Binding an acidic protein surface is a problem of exchange: each carboxylate that gives up water needs a new polar partner, while the nonpolar groups between them need a close fit. The site studied here, on the regulatory protein RecX from Bacillota, posed that problem across a largely helical surface. The binder was a 119-residue nanobody, numbered here sequentially along its chain, as is the target. All structures and binding effects described below were predicted by computation, and none was measured.

Target sequence: MEKYEPLTLEQINILLKCYYLKRYTKVAMTENISADKVKRIKENAFRSIRLAYSKSYMQGKRFDGKAVLQHMAERCGITDEELTAIFDDYIAEGLASENKRYWERIKKKGNIPTAAELLDFIYDKFEVDIEGFIG

Starting nanobody: QVQLVESGGGLVQAGGSLRLSCAASGSIFRHNVMGWYRQAPGKQRELVATITSAGITKYADSVKGRFTISRDNAKNTVYLQMNSLKPEDTAVYYCRHAGIRGGRVAAYWGQGTQVTVSS

The predicted pose of the binder on its target:
Amino acid sequence: MEKYEPLTLEQINILLKCYYLKRYTKVAMTENISADKVKRIKENAFRSIRLAYSKSYMQGKRFDGKAVLQHMAERCGITDEELTAIFDDYIAEGLASENKRYWERIKKKGNIPTAAELLDFIYDKFEVDIEGFIG
Amino acid sequence: QVQLVESGGGLVQAGGSLRLSCAASGSIFRHNVMGWYRQAPGKQRELVATITSAGITKYADSVKGRFTISRDNAKNTVYLQMNSLKPEDTAVYYCRHAGIRGGRVAAYWGQGTQVTVSS
């Protein structure tokens, strides 16, 4: 996986909150940042997703959450196992929150979503699924 | 800046036990993993055990059932209880702290503590 910048945890966090809070102003309040900044982070994240898909398609490789996880770990200078553990902790926090039902929708099998499933959801589904949700 | 202070290493006979501690201080990221790696002379540094701030653990096959990792989040301290020690466990043991917040990687190593297991 060559040359694309993976999403940051900040970008992933903002995208997920846009998904279940529905309004830039609610996300802005929750994150203690401006609604304009929420919008800019979301738009930059979508640009990064589209670029990642473009590069993967040109190389004829399957683009999925496992591949993204491996690429993120490489770019961050940590192991796949360490990054997975950090995502597992983040997912556990979401499942313990009032937004549990939205986090549970991410899983494909088992009782809880995996890091790879979260990244599948963000990269594969999100732009298409959220096109009309932003007010 | 995270500082890692390791303690508890030493010399022990085969079959014995040691408990390593690693206290983390400074700017601690909420979503993090701490753990222990070891390096014997002439070998590559290898994973021993990790634990997340939520308590999720992982062990290398070579230590599973003999070593137990735990953490005290209030003290930001991770522990490695090493039982049934073998001469093959002789190594410098390094504490590691890794986390991501806001897209930045913050990974740190301790200075290392020697564990020597005699026959």

At the outset, the binder's CDR1 and CDR2 loops addressed target Asp89 and Glu93. Binder Tyr37 and Arg96 engaged target Glu82, and nonpolar CDR3 residues lay against target Leu9, Cys76 and Ile86. Each mutant of the nanobody was compared with the reference, the best design up to that point.

Ile56Val, in CDR2, left predicted binding about the same. The isoleucine had only grazed target Asp88, and the shorter valine found no steady partner. Binder His31 gained packing against target Asp89, while neighbors lost contacts with target Ala85 and Asp89. The missing methyl group apparently mattered little, and the starting design remained the reference.

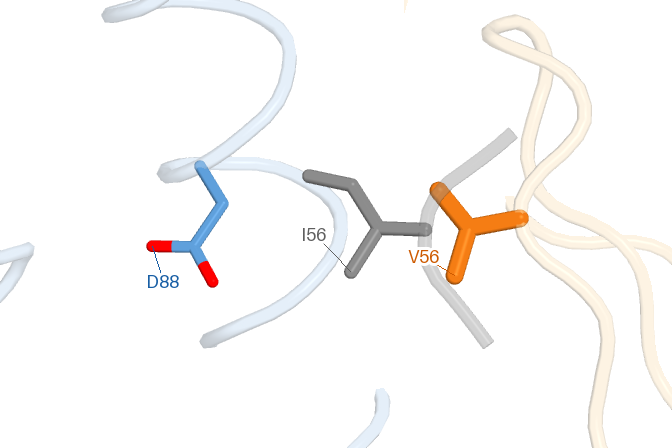
Ile56Val beside target Asp88, with the old side chain gray, the new one orange and target residues blue. Dashes in these pictures mark polar contacts in a single prediction; the text follows the consensus of the predictions, so the two can differ.

Ala54Val, in the same loop, outperformed the reference in silico. Valine kept alanine's backbone hydrogen bond to target Asp89 and added packing against that residue, to which binder Ser53 also gained a backbone hydrogen bond. A small branched side chain probably filled spare room without crowding the polar contacts. The mutation was carried forward.

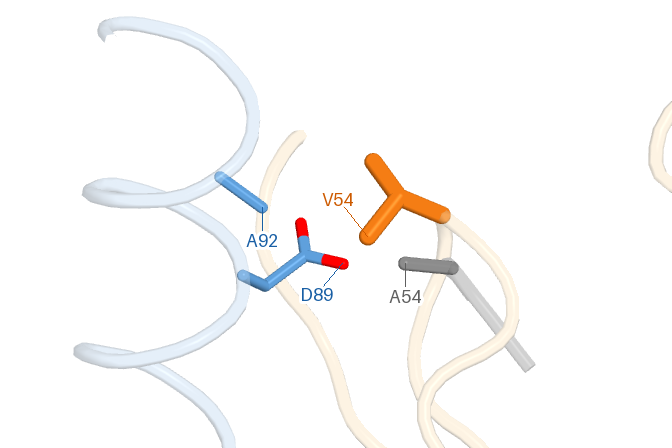
Ala54Val with target Asp89 and Ala92.

With Gly103Gln in CDR3, the modelled interaction was essentially unchanged. Glycine had brushed target Thr8, and glutamine made equally faint contact with target Glu2, Tyr4 and Glu5. The binder shifted, bringing its Ile100 and Val105 onto target Pro6 but costing His31 contacts with target Asp89 and Glu93. Gains and losses seemed to cancel, and glutamine was not retained.

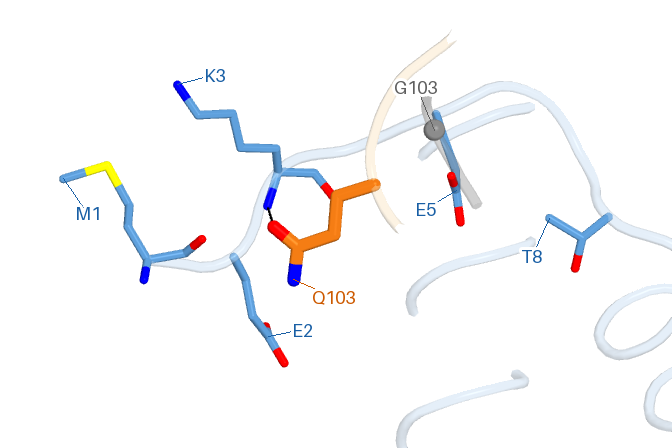
Gly103Gln near target Met1, Glu2, Lys3, Glu5 and Thr8.

Asn32Leu/Arg96Tyr was a far poorer predicted binder, with no reliable placement on the target. Asn32 in CDR1 had been marginal, but Arg96 in CDR3 had packed against target Glu82 and formed a salt bridge with it. Neutral tyrosine could not replace that charge pairing, making it the likelier cause, although the two mutations were not separated. The reference stood.

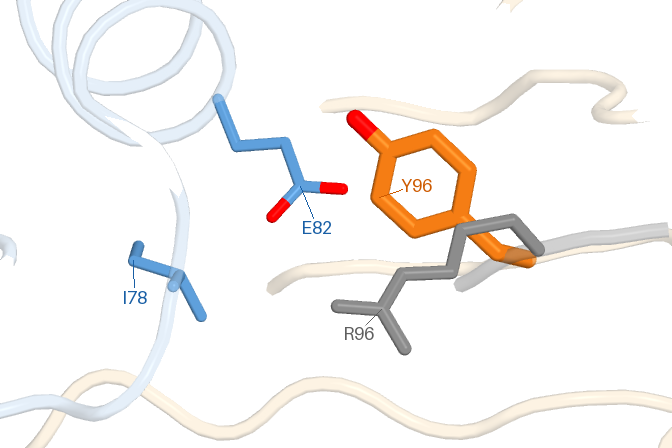
Arg96Tyr with target Ile78 and Glu82.

His31Arg/Ala98Val was predicted to boost binding and became the reference. In CDR1, arginine kept histidine's packing on target Tyr90 and replaced hydrogen bonds to target Asp89 and Glu93 with a salt bridge to Glu93. In CDR3, valine packed against target Ile78 and Glu82, where alanine had scarcely reached the surface. Framework Leu47 also met target Glu81, though CDR2 lost backbone hydrogen bonds to Asp89. Better charge pairing and fuller packing were both plausible contributors.

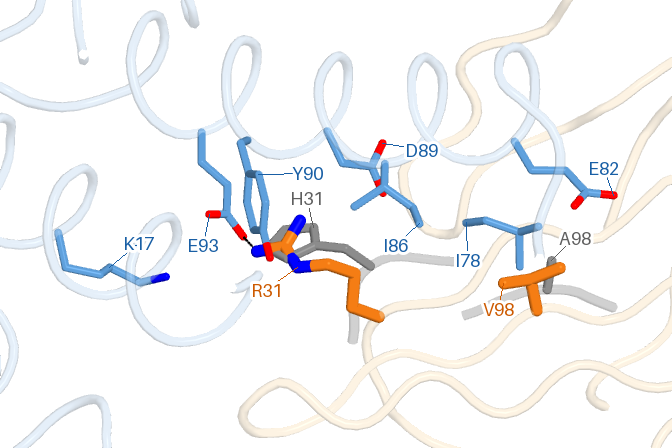
His31Arg/Ala98Val among target Lys17, Ile78, Glu82, Ile86, Asp89, Tyr90 and Glu93.

The CDR3 mutant Ile100Val/Arg104Asp was a better predicted binder and replaced the reference. In this comparison isoleucine packed only on target Ile86, whereas valine also reached target Leu9, perhaps by seating better between them. Neither residue at position 104 had a steady partner, so the contacts did not explain what, if anything, the charge reversal contributed.

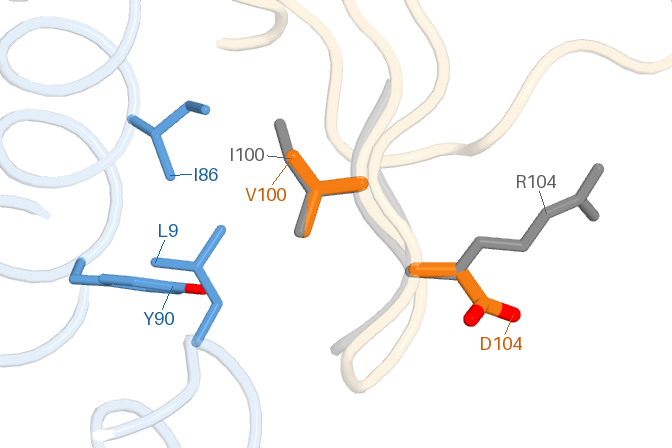
Ile100Val/Arg104Asp with target Leu9, Ile86 and Tyr90.

Val33Tyr/Val105Trp underperformed by a wide margin in silico and was dropped. Tyrosine in CDR1 added target Glu82 to valine's contact with Ala85, and tryptophan in CDR3 extended the packing from target Cys76 and Ile78 to Leu83 and Ile86. Yet binder Leu47 left target Glu81, and binder Lys58 lost a salt bridge with target Asp88. The added bulk may have levered the framework away.

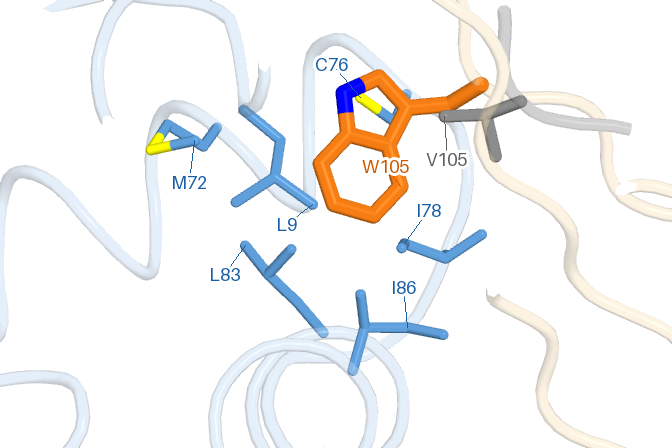
Val105Trp amid target Leu9, Met72, Cys76, Ile78, Leu83 and Ile86.

Val105Tyr/Ala107Arg, both in CDR3, made little difference to predicted binding, and the reference was kept. Tyrosine reached the same target residues as tryptophan had. Arginine, replacing an alanine that only skimmed target Ile78, packed on Gly77 and Ile78 and hydrogen-bonded to the Cys76 backbone. Among other adjustments, binder Val100 lost target Leu9. An aromatic ring could thus be accommodated at 105, at least in this pairing, but the extra contacts brought no net benefit.

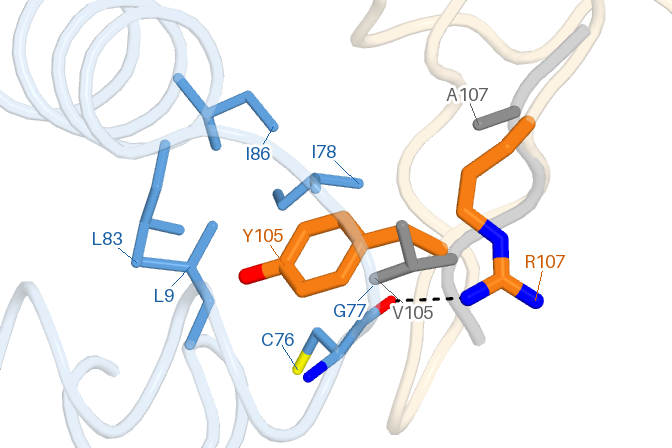
Val105Tyr/Ala107Arg with target Leu9, Cys76, Gly77, Ile78, Leu83 and Ile86.

Arg96Gln/Gly103Tyr was predicted to diminish binding sharply, and its orientation on the target became uncertain. Glutamine could offer hydrogen bonds but no positive charge to target Glu82, which again pointed to the lost salt bridge. A large ring replacing a glycine that had just brushed target Glu10 may also have interfered. Neither mutation was kept.

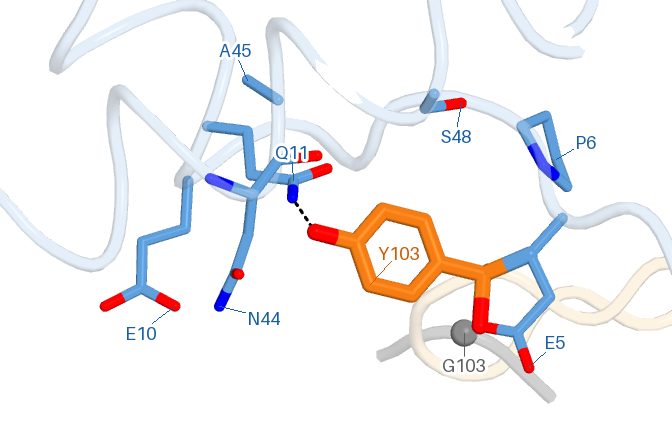
Gly103Tyr with target Glu5, Pro6, Glu10, Gln11, Asn44, Ala45 and Ser48.

The modelled interaction became much weaker with Thr52Phe/Ile56Leu in CDR2, so the reference stayed. Phenylalanine packed on target Ala85, Asp88 and Asp89 but lacked threonine's hydrogen bond to Asp89. Leucine moved its position's contact from target Asp88 to Ala92. Binder Arg31 gained a salt bridge with target Glu31, while binder Leu47 lost Glu81. Covering carboxylates with a ring that could not hydrogen-bond to them was a plausible cost.

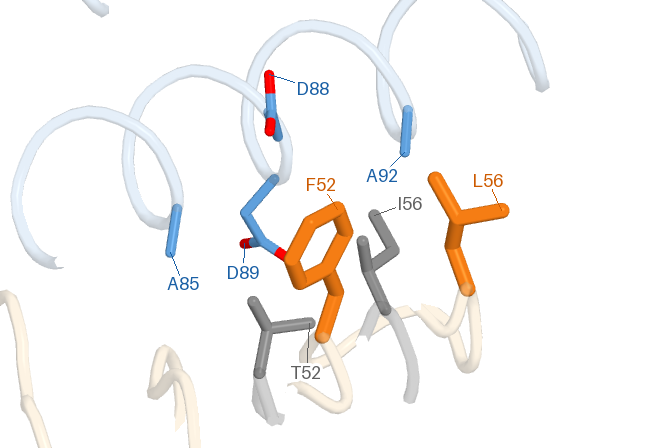
Thr52Phe/Ile56Leu against target Ala85, Asp88, Asp89 and Ala92.

Arg30Ser/Gly102Tyr/Gly103Pro outperformed the reference in silico and took its place. Position 30 in CDR1 had no steady contact before or after, and the two CDR3 glycines had hardly touched the target. Tyr102 now packed on target Leu9, Glu10 and Asn13 and hydrogen-bonded to Asn13 and Tyr90. Pro103 rested on target Thr8 and made backbone hydrogen bonds with Leu9 and Glu10. Binder Asp104 also engaged Thr8 and the Leu9 backbone. A flexible turn had apparently become a firmer contact surface, though the credit could not be divided.

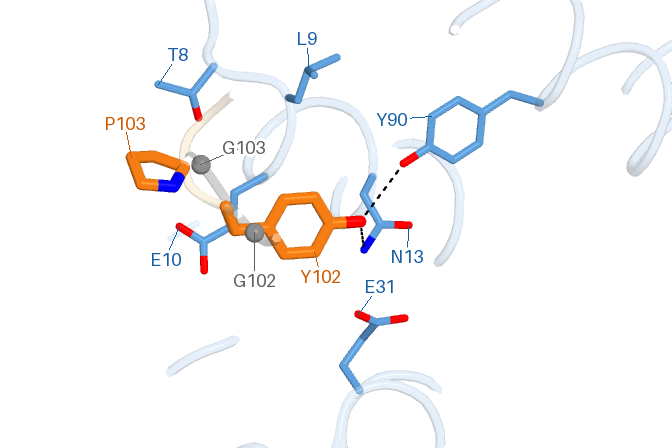
Gly102Tyr/Gly103Pro with target Thr8, Leu9, Glu10, Asn13, Glu31 and Tyr90.

Pro103Asn alone gave a poorer predicted binder, and proline was retained. Asparagine hydrogen-bonded to target Thr8 and Glu10 and packed on Glu10, but the backbone-to-backbone bonds disappeared. Binder Tyr102 also lost its packing on target Leu9 and Glu10 and its bond to Asn13. This suggested that proline's constrained backbone helped hold the neighboring tyrosine in place.

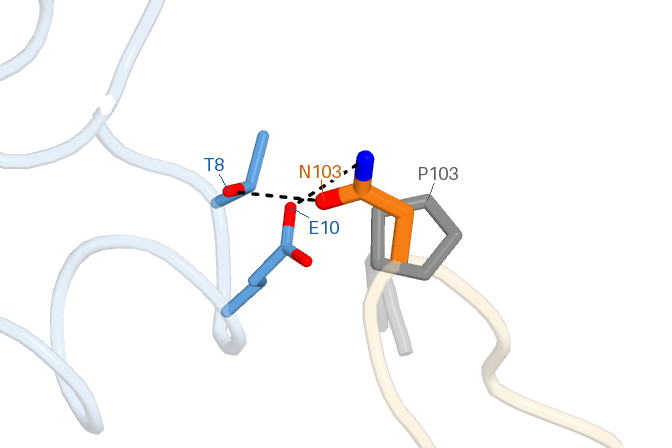
Pro103Asn beside target Thr8 and Glu10.

Thr52Lys/Val54Ile/Pro103Asn greatly underperformed the reference in silico and was discarded. Lysine formed a salt bridge with target Asp89 and a hydrogen bond to the Ala85 backbone. Isoleucine, however, lost valine's backbone bond to Asp89 and nearly all its packing, and Asn103 merely lay against target Glu10. Binder Arg31 and Val33 lost packing too. Since Pro103Asn alone had cost less, the longer CDR2 side chains probably added to the penalty despite the favorable charge.

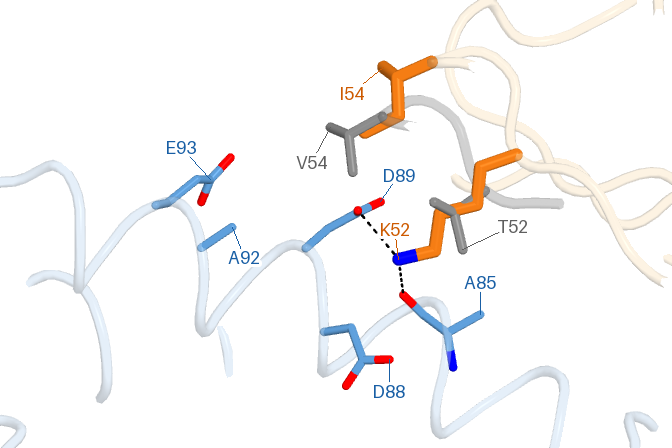
Thr52Lys/Val54Ile with target Ala85, Asp88, Asp89, Ala92 and Glu93.

Predicted binding fell steeply with Arg31Phe/Arg96Tyr/Asp104Leu, which yielded no dependable complex and was set aside. In the reference, binder Arg31 had paired with target Asp89 and Glu93, Arg96 with target Glu82, and Asp104 with target Arg75. Uncharged, largely nonpolar replacements removed all these pairings at once, a likely explanation that could not be narrowed to one position.

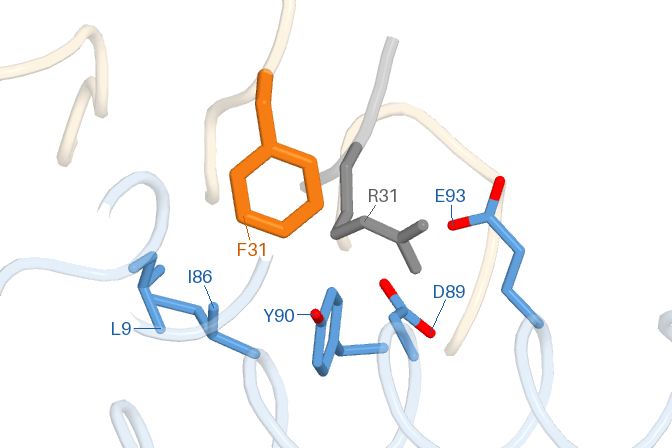
Arg31Phe with target Leu9, Ile86, Asp89, Tyr90 and Glu93.

For Ser53Asn/Val105Ala, the modelled interaction was much weaker, leaving the reference in place. Position 53 in CDR2 stayed at the fringe of target Asp89, while alanine in CDR3 kept target Cys76 but lost Ile78. The binder shifted, breaking its Arg31 salt bridge to Asp89 and its Tyr37 hydrogen bond to Glu82. Underfilling the nonpolar patch may have unsettled the interface, although asparagine could not be excluded.

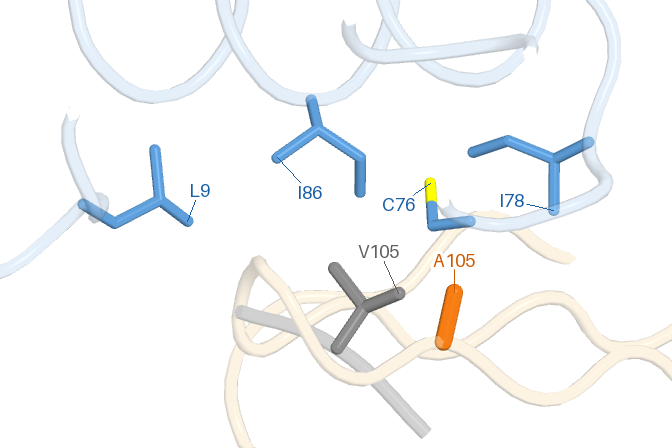
Val105Ala with target Leu9, Cys76, Ile78 and Ile86.

The best design overall therefore carried Arg30Ser/His31Arg/Ala54Val/Ala98Val/Ile100Val/Gly102Tyr/Gly103Pro/Arg104Asp. It was a far better predicted binder than the starting nanobody, with a confidently modelled interface.

Final nanobody: QVQLVESGGGLVQAGGSLRLSCAASGSIFSRNVMGWYRQAPGKQRELVATITSVGITKYADSVKGRFTISRDNAKNTVYLQMNSLKPEDTAVYYCRHVGVRYPDVAAYWGQGTQVTVSS

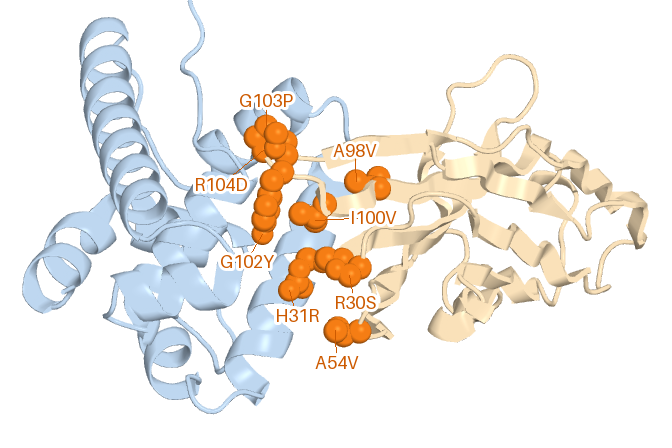
The whole final complex, with the target pale blue, the binder pale orange and side chains differing from the start as orange spheres.

For this target, the predictions favored well-placed polar partners around compact nonpolar packing. On the binder, that meant arginine at 31 for target Asp89 and Glu93, arginine at 96 with Tyr37 for target Glu82, and Thr52 and Val54 fitted closely around target Asp89. Valines at 33, 98, 100 and 105 covered the patch formed by target Leu9, Cys76, Ile78, Ala85 and Ile86. Tyr102, supported by Pro103, engaged the target from Thr8 to Asn13, and Asp104 paired with target Arg75.

The predictions disfavored replacing Pro103 with asparagine. They also went against mutants that removed the charge at 96, enlarged 33 or 52, or shrank 105 to alanine, although those changes always came with others. Additional contacts were best avoided when they displaced the hydrogen bonds, salt bridges and close packing already in place.